Scientist: The target is a dehydrogenase from Sphingomonadales, and the site is a set of beta strands with their flanking loops. The design is a 75-residue minibinder.

Target sequence: MKKSLLICAMTALAFSSGASAARETVAQKGEARLAKMLEGRVAGEPRSCIPVMLSDRLQVIDQTAVVYDAGKTIYVARPQNPKSLDSDDILVIKRFGSELCKQDVIHTIDRTMGFMTGVIFLDDFVPYTKP

Starting binder: SLEPAPPLPLEYVAPELVEELGLELLEFDKDGDILSVDINDKWQAEARYNPESEQYSGIISSKDGKENYLLVMKQ

How do they meet?

Colleague: The structures and binding outcomes here all come from computational prediction, not measurement. The binder's last strand pairs with the backbone of target Leu91, Ile93 and Arg95. Its side chains cover hydrophobic target residues, including Leu58, Val60, Ile90 and Val92, while target Asp56, Asp88, Lys94 and Arg95 supply charges around them.

Scientist: The first trial changes binder Glu52 to Tyr, Ser57 to Asn and Asn68 to Leu. What happens?

Colleague: Predicted affinity is much lower. On the binder's strands, Asn57 loses serine's hydrogen bond to the target Asp56 backbone, and Leu68 cannot make asparagine's side-chain hydrogen bonds to target Arg95 and Gly97. Loop position 52 only grazes the target, so those polar losses are the likelier cause.

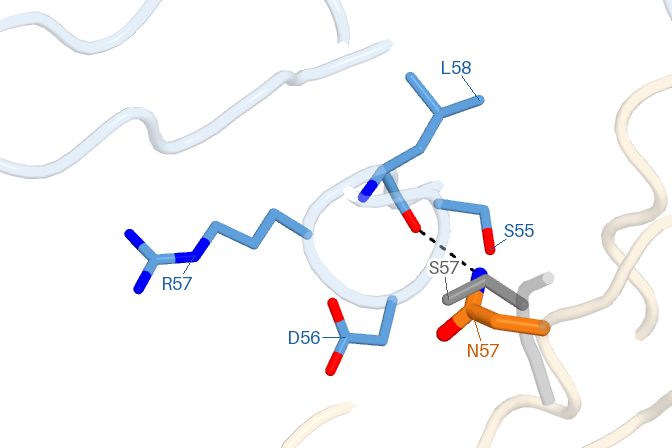
Ser57 to Asn beside target Asp56 and Leu58, with the old side chain gray, the new one orange and target residues blue. Dashes in these pictures mark polar contacts in a single prediction; a bond that most other predictions lack is treated as absent in the text.

Scientist: Back on the starting design, what about Val13 to Ile, Tyr69 to Met and Val72 to Tyr?

Colleague: That design is predicted to bind much more weakly. Binder positions 13 and 69 keep their partners. Tyr72, on the pairing strand, trades target Val60 for Leu91, and binder Gln55 also stops resting against Val60. The ring may be too bulky here.

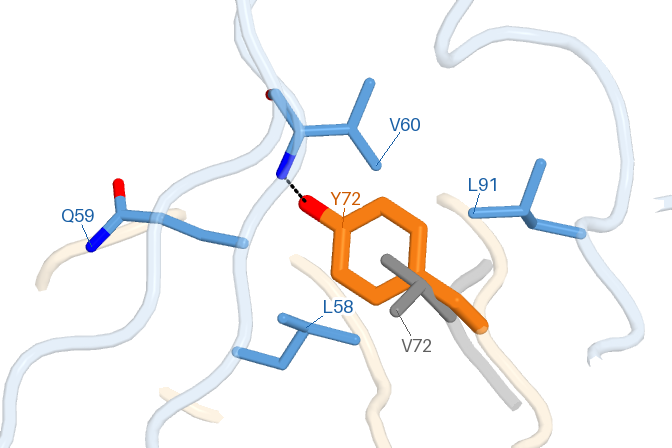
Val72 to Tyr near target Leu58, Val60 and Leu91.

Scientist: And Val13 to Ile with Arg48 to Pro and Leu70 to Asp?

Colleague: The combination is computed to be unfavorable. Binder Pro48 gives up a salt bridge to target Asp56, and proline generally suits strands poorly. Binder Asp70 gains a hydrogen bond to target Ser55 and a salt bridge to Arg95, but places a charge against target Leu58 and Ile93, which is probably costly. The binder also shifts.

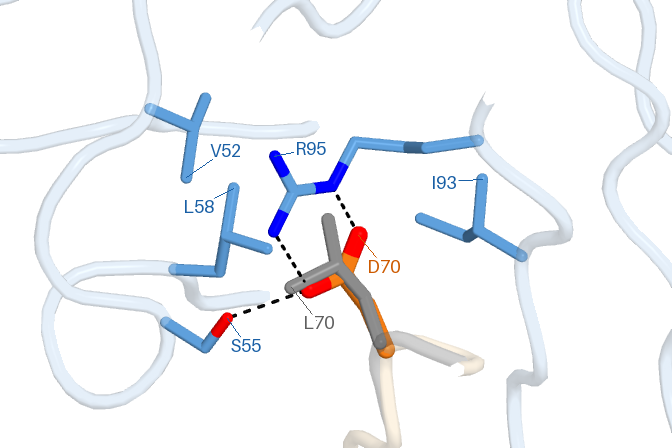
Leu70 to Asp among target Ser55, Leu58, Ile93 and Arg95.

Scientist: How do Glu16 to Tyr, Glu67 to Phe and Tyr69 to Trp fare?

Colleague: They are predicted to be harmful together. Binder Phe67 loses glutamate's salt bridge to target Lys94 and its contact with Phe96, while helix position 16 makes no lasting contact. Binder Trp69 adds target Ile93, but the binder moves and its backbone pairing with target Arg95 breaks, which may outweigh that gain.

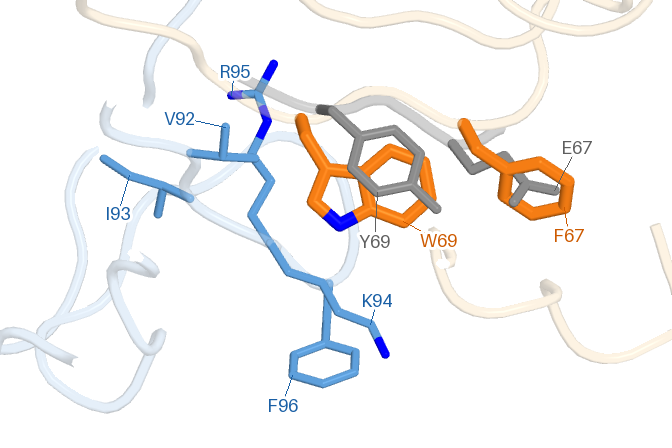
Tyr69 to Trp and Glu67 to Phe along target Val92 through Phe96.

Scientist: What comes of Gln55 to His and Ile59 to Thr?

Colleague: The design is predicted to bind worse. Both sit on the strand preceding the pairing strand. Binder His55 keeps the hydrogen bond to the target Val60 backbone, but the smaller Thr59 hardly reaches target Ser55. Binder Asn68 also loses its bond to target Gly97, so the cost may be spread out.

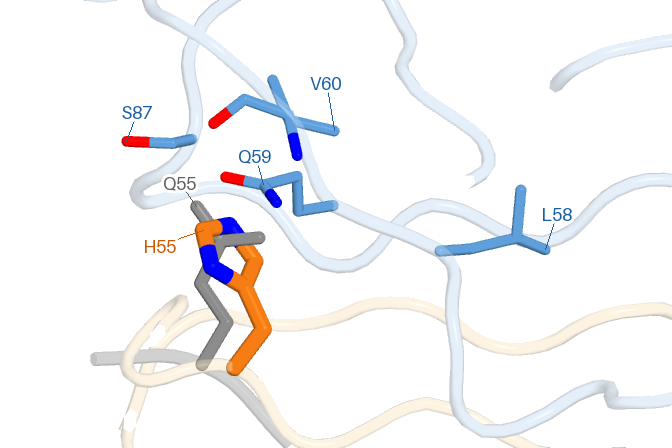
Gln55 to His beside target Gln59 and Val60.

Scientist: Suppose the substitutions are Val13 to Ala and Ser57 to Ile.

Colleague: Predicted affinity is lower. In its binder loop, Ala13 seems too short to replace valine against target Val92 and Ile109. Binder Ile57 has no hydroxyl to bond with the backbone of target Asp56 and Leu58. Either loss could matter, and the binder sits differently.

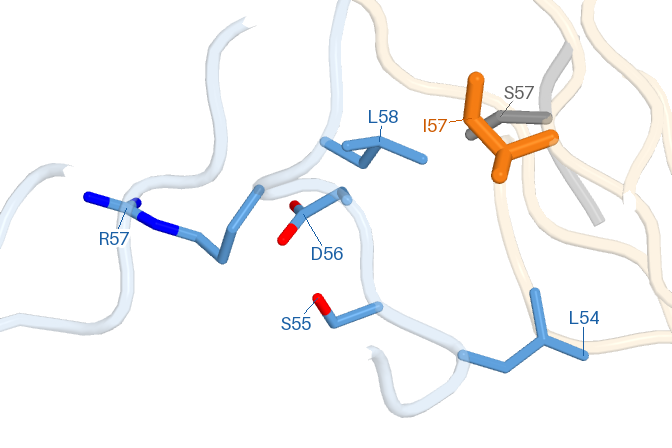
Ser57 to Ile near target Ser55, Asp56 and Leu58.

Scientist: What about Asn68 to Asp, Leu70 to Val and Lys74 to Asp?

Colleague: This version is predicted to bind more weakly. Binder Asp68 forms a salt bridge with target Arg95, but the shorter Val70 no longer nestles against target Leu58 and Ile93, and the binder shifts. At loop position 74, a salt bridge to target Asp88 becomes a meeting of negative charges, which probably repel.

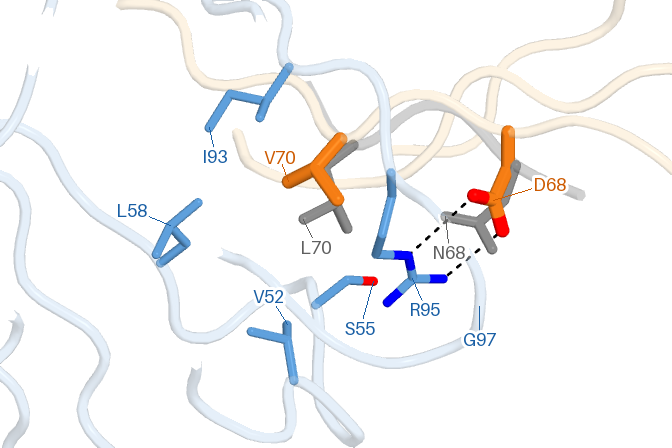
Leu70 to Val and Asn68 to Asp with target Leu58, Ile93, Arg95 and Gly97.

Scientist: And Leu8 to Gln with Ser53 to Lys?

Colleague: That pair is computed to be strongly unfavorable. Gln8, on the binder's first strand, loses leucine's hydrophobic contact with target Ile90, while loop residue Lys53 still lies against target Gln59. These small changes do not readily explain so large an effect.

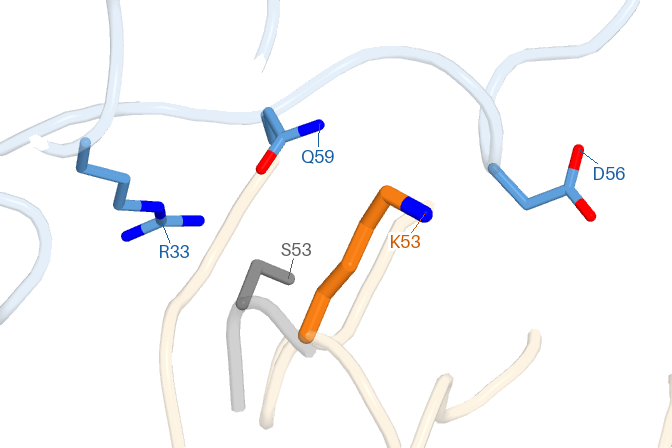
Ser53 to Lys with target Arg33, Asp56 and Gln59.

Scientist: What do Pro7 to Lys, Val13 to Tyr and Val72 to Trp do?

Colleague: The result is predicted to bind much worse. Binder Trp72 reaches further, to target Leu91 and Ile93, but binder Gln55 and Ser57 lose contacts, suggesting that the ring crowds their strand. Binder Tyr13 also loses target Val92, and position 7 has no stable partner. Touching more target residues need not mean fitting better.

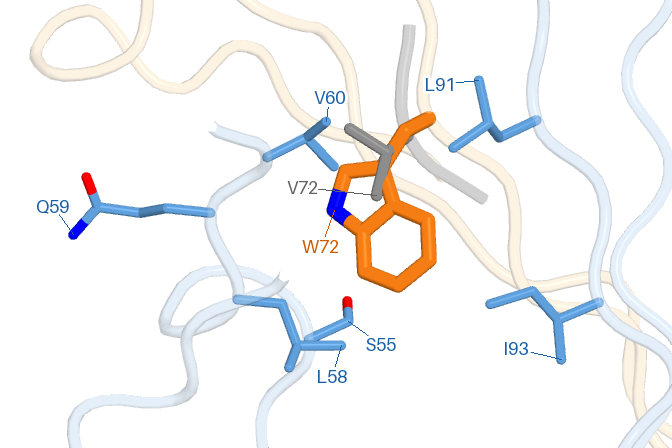
Val72 to Trp among target Leu58, Val60, Leu91 and Ile93.

Scientist: What about Pro6 to Phe and Ile59 to Glu?

Colleague: This design is predicted to bind more tightly and becomes the best design so far, so both substitutions carry forward. Binder Glu59 stays against target Ser55, adding a hydrogen bond to it and a salt bridge to target Arg95, which isoleucine cannot offer. Elsewhere, binder Glu16, Lys66 and Leu71 engage target Lys94, Gly97 and Val92, respectively. Loop position 6 still only brushes target Arg111, making Glu59 the likelier contributor, though it is not tested alone.

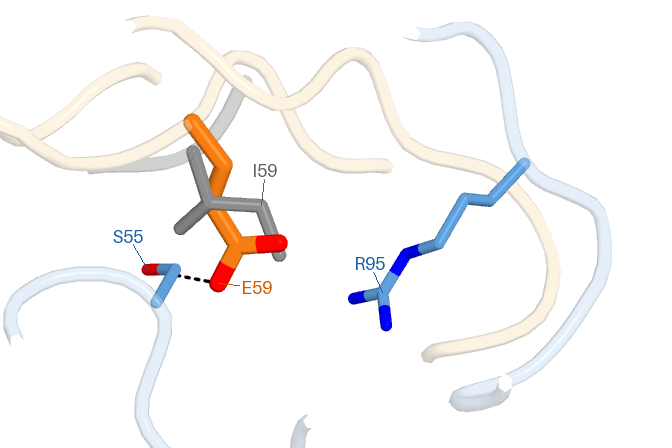
Ile59 to Glu beside target Ser55 and Arg95.

Scientist: From that design, how do Glu20 to Arg and Lys74 to Arg fare?

Colleague: Predicted affinity is lower. Binder Arg74 keeps the salt bridge to target Asp88, and helix position 20 has no lasting contact. However, the binder shifts and its Tyr12 leaves target Ile109, Gly114 and Phe115. Preserving a charge may not preserve the geometry around it.

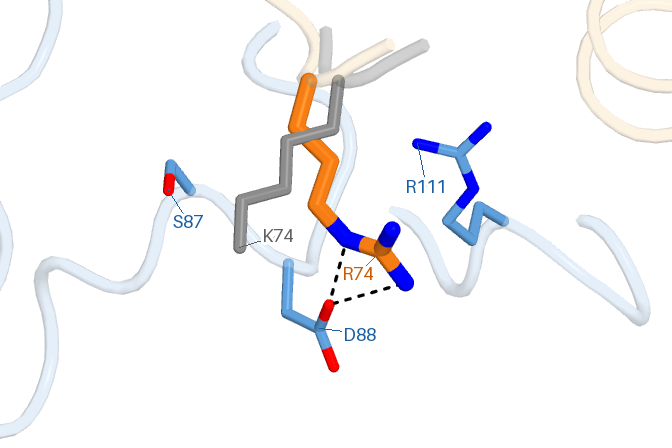
Lys74 to Arg near target Ser87, Asp88 and Arg111.

Scientist: And Arg48 to Lys with Val72 to Gly?

Colleague: Together they are predicted to be very harmful. Binder Gly72 keeps its backbone pairing but has no side chain to cover target Leu58, Val60 and Leu91. Binder Lys48, though still positive, loses the salt bridge to target Asp56, and binder Glu59 loses its polar bonds. Both kinds of loss probably contribute.

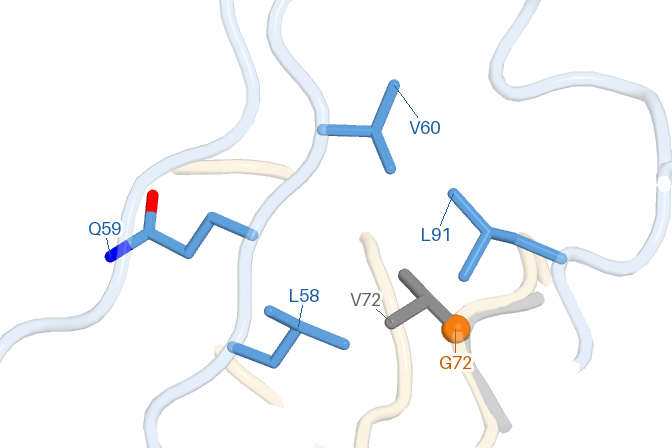
Val72 to Gly with target Leu58, Val60 and Leu91.

Scientist: What happens with Pro9 to Arg, Glu20 to Arg and Met73 to Phe?

Colleague: The design is predicted to bind better, and all three carry forward in the best design so far. Phe73, on the pairing strand, lies against target Ile90 as methionine does, and its rigid ring may cover that hydrophobic side chain better. Binder Val13 now touches Ile90 too. Binder Arg9 gives up proline's contact with target Gly114, and Arg20 has no stable partner. No single substitution can take the credit.

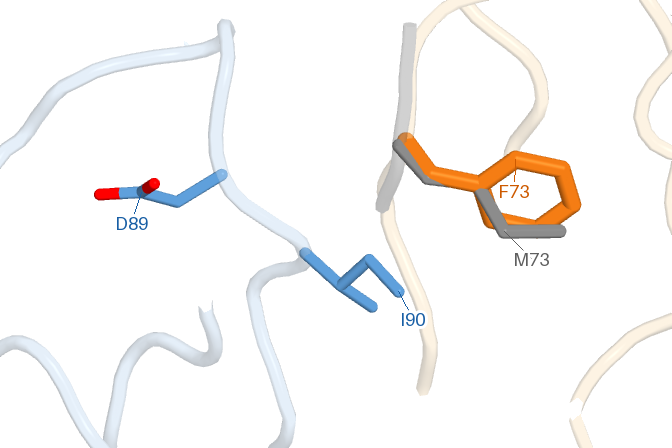
Met73 to Phe beside target Asp89 and Ile90.

Scientist: Building on that, what about Tyr12 to Asp, Leu71 to Ile and Lys74 to Arg?

Colleague: Predicted affinity is far lower. Binder Asp12 loses the loop's hold on target Met113 and Gly114, and Ile71, on the pairing strand, only skims target Val92. Binder Arg74 keeps its salt bridge but brings its charge near target Arg111. Lost packing and repulsion are both plausible causes.

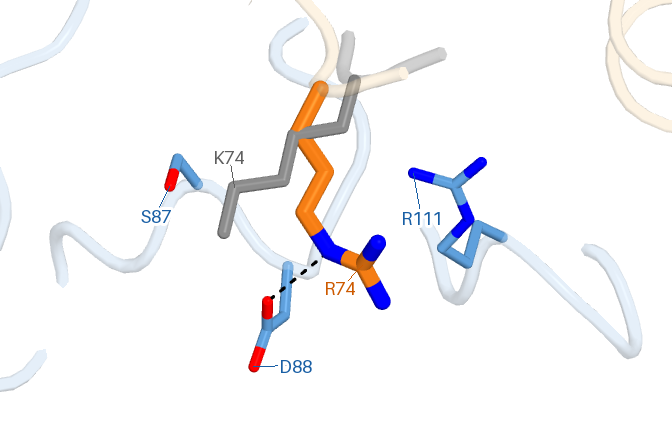
Lys74 to Arg with target Ser87, Asp88 and Arg111.

Scientist: How about Glu3 to Lys, Glu52 to Gln and Asn68 to Ser?

Colleague: They are predicted to be harmless, but bring no gain and are not kept. Binder loop positions 3 and 52 have little contact with the target. Binder Ser68 loses the bond to target Gly97 but keeps backbone and side-chain hydrogen bonds to target Arg95, which may be enough.

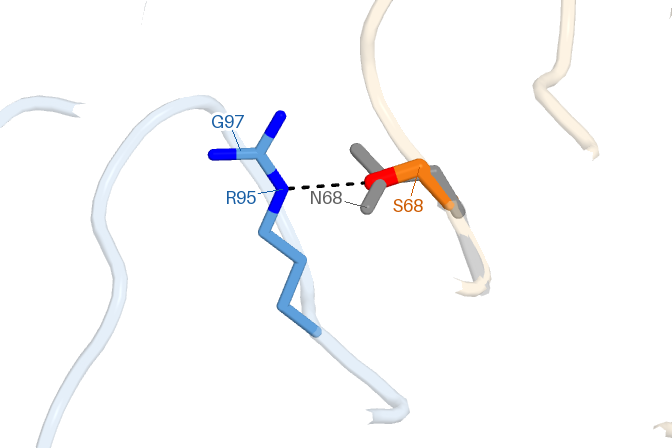
Asn68 to Ser beside target Arg95 and Gly97.

Scientist: And Asn68 to Ser with Leu8 to Met?

Colleague: Predicted affinity is about the same, so the best design so far stands. Binder Ser68 again holds target Arg95. Binder Leu8 only grazes target Ile90 in this design, so there seems little to lose when Met8 makes no lasting contact.

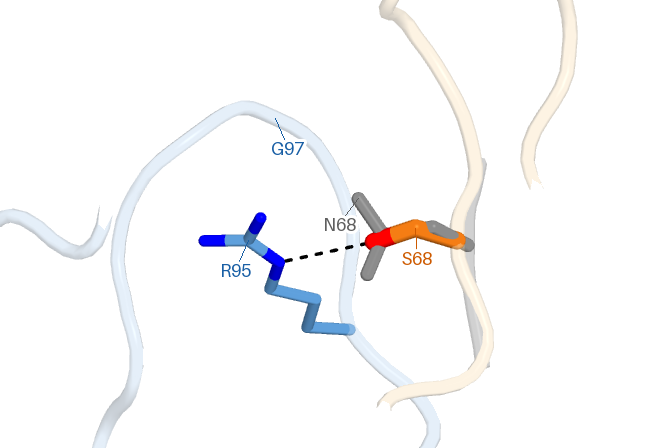
Asn68 to Ser near target Arg95 and Gly97.

Scientist: What do Ala14 to Leu and Lys74 to Arg give?

Colleague: A design predicted to bind worse. Binder loop residue Leu14 gains contacts with target Val92 and Ile109, but Arg74 loses lysine's hydrogen bond to target Ser87 and again approaches target Arg111. The salt bridge from binder Glu16 to target Lys94 also goes. Every trial with Arg74 falls behind, suggesting lysine fits better, although other substitutions always accompany it.

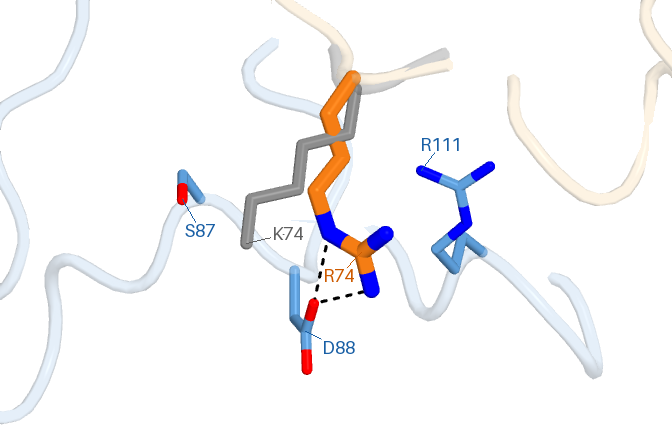
Lys74 to Arg among target Ser87, Asp88 and Arg111.

Scientist: Which design is best overall?

Colleague: The one combining Pro6 to Phe, Pro9 to Arg, Glu20 to Arg, Ile59 to Glu and Met73 to Phe. It is predicted to bind far better than the start, with a confidently modelled interface.

Its sequence: SLEPAFPLRLEYVAPELVERLGLELLEFDKDGDILSVDINDKWQAEARYNPESEQYSGEISSKDGKENYLLVFKQ

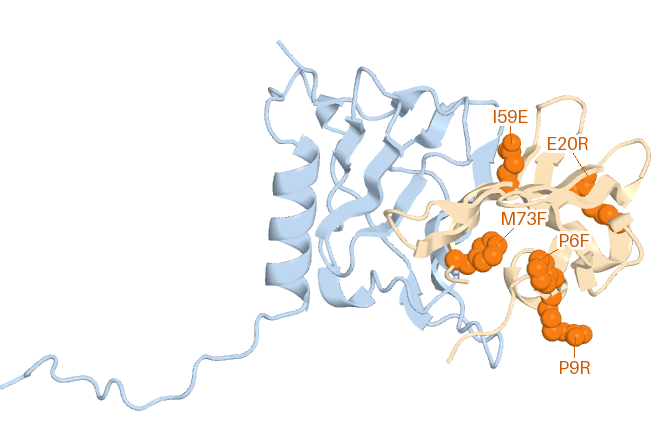
The final complex, with the target pale blue, the binder pale orange and side chains that differ from the start as orange spheres.

Scientist: So what does this target want from a binder?

Colleague: The predictions favor a strand paired with target Leu91, Ile93 and Arg95, with hydrophobic side chains on both faces. On one, binder Leu70 and Val72 cover the patch around target Leu58, Val60 and Ile93. On the other, binder Leu71 and Phe73 meet target Val92 and Ile90, supported by binder Val13, while Tyr12 rests on target Met113 and Gly114.

Around that core, they favor matched polar groups: binder Arg48 at target Asp56, binder Lys74 at target Asp88 and binder Glu16 at target Lys94. Binder Ser57 bonds to the target backbone, and either Asn or Ser at binder position 68 bonds to target Arg95. Binder Glu59 bonds to target Ser55, though its salt bridge is absent from the final model.

Since substitutions come in groups, the cautions are inferences. In the binder, the predictions argue against aromatic rings or glycine at 72, a charged or shorter side chain at 70, Asp or Arg at 74, and giving up the hydroxyl at 57 or the packing at 12 and 13.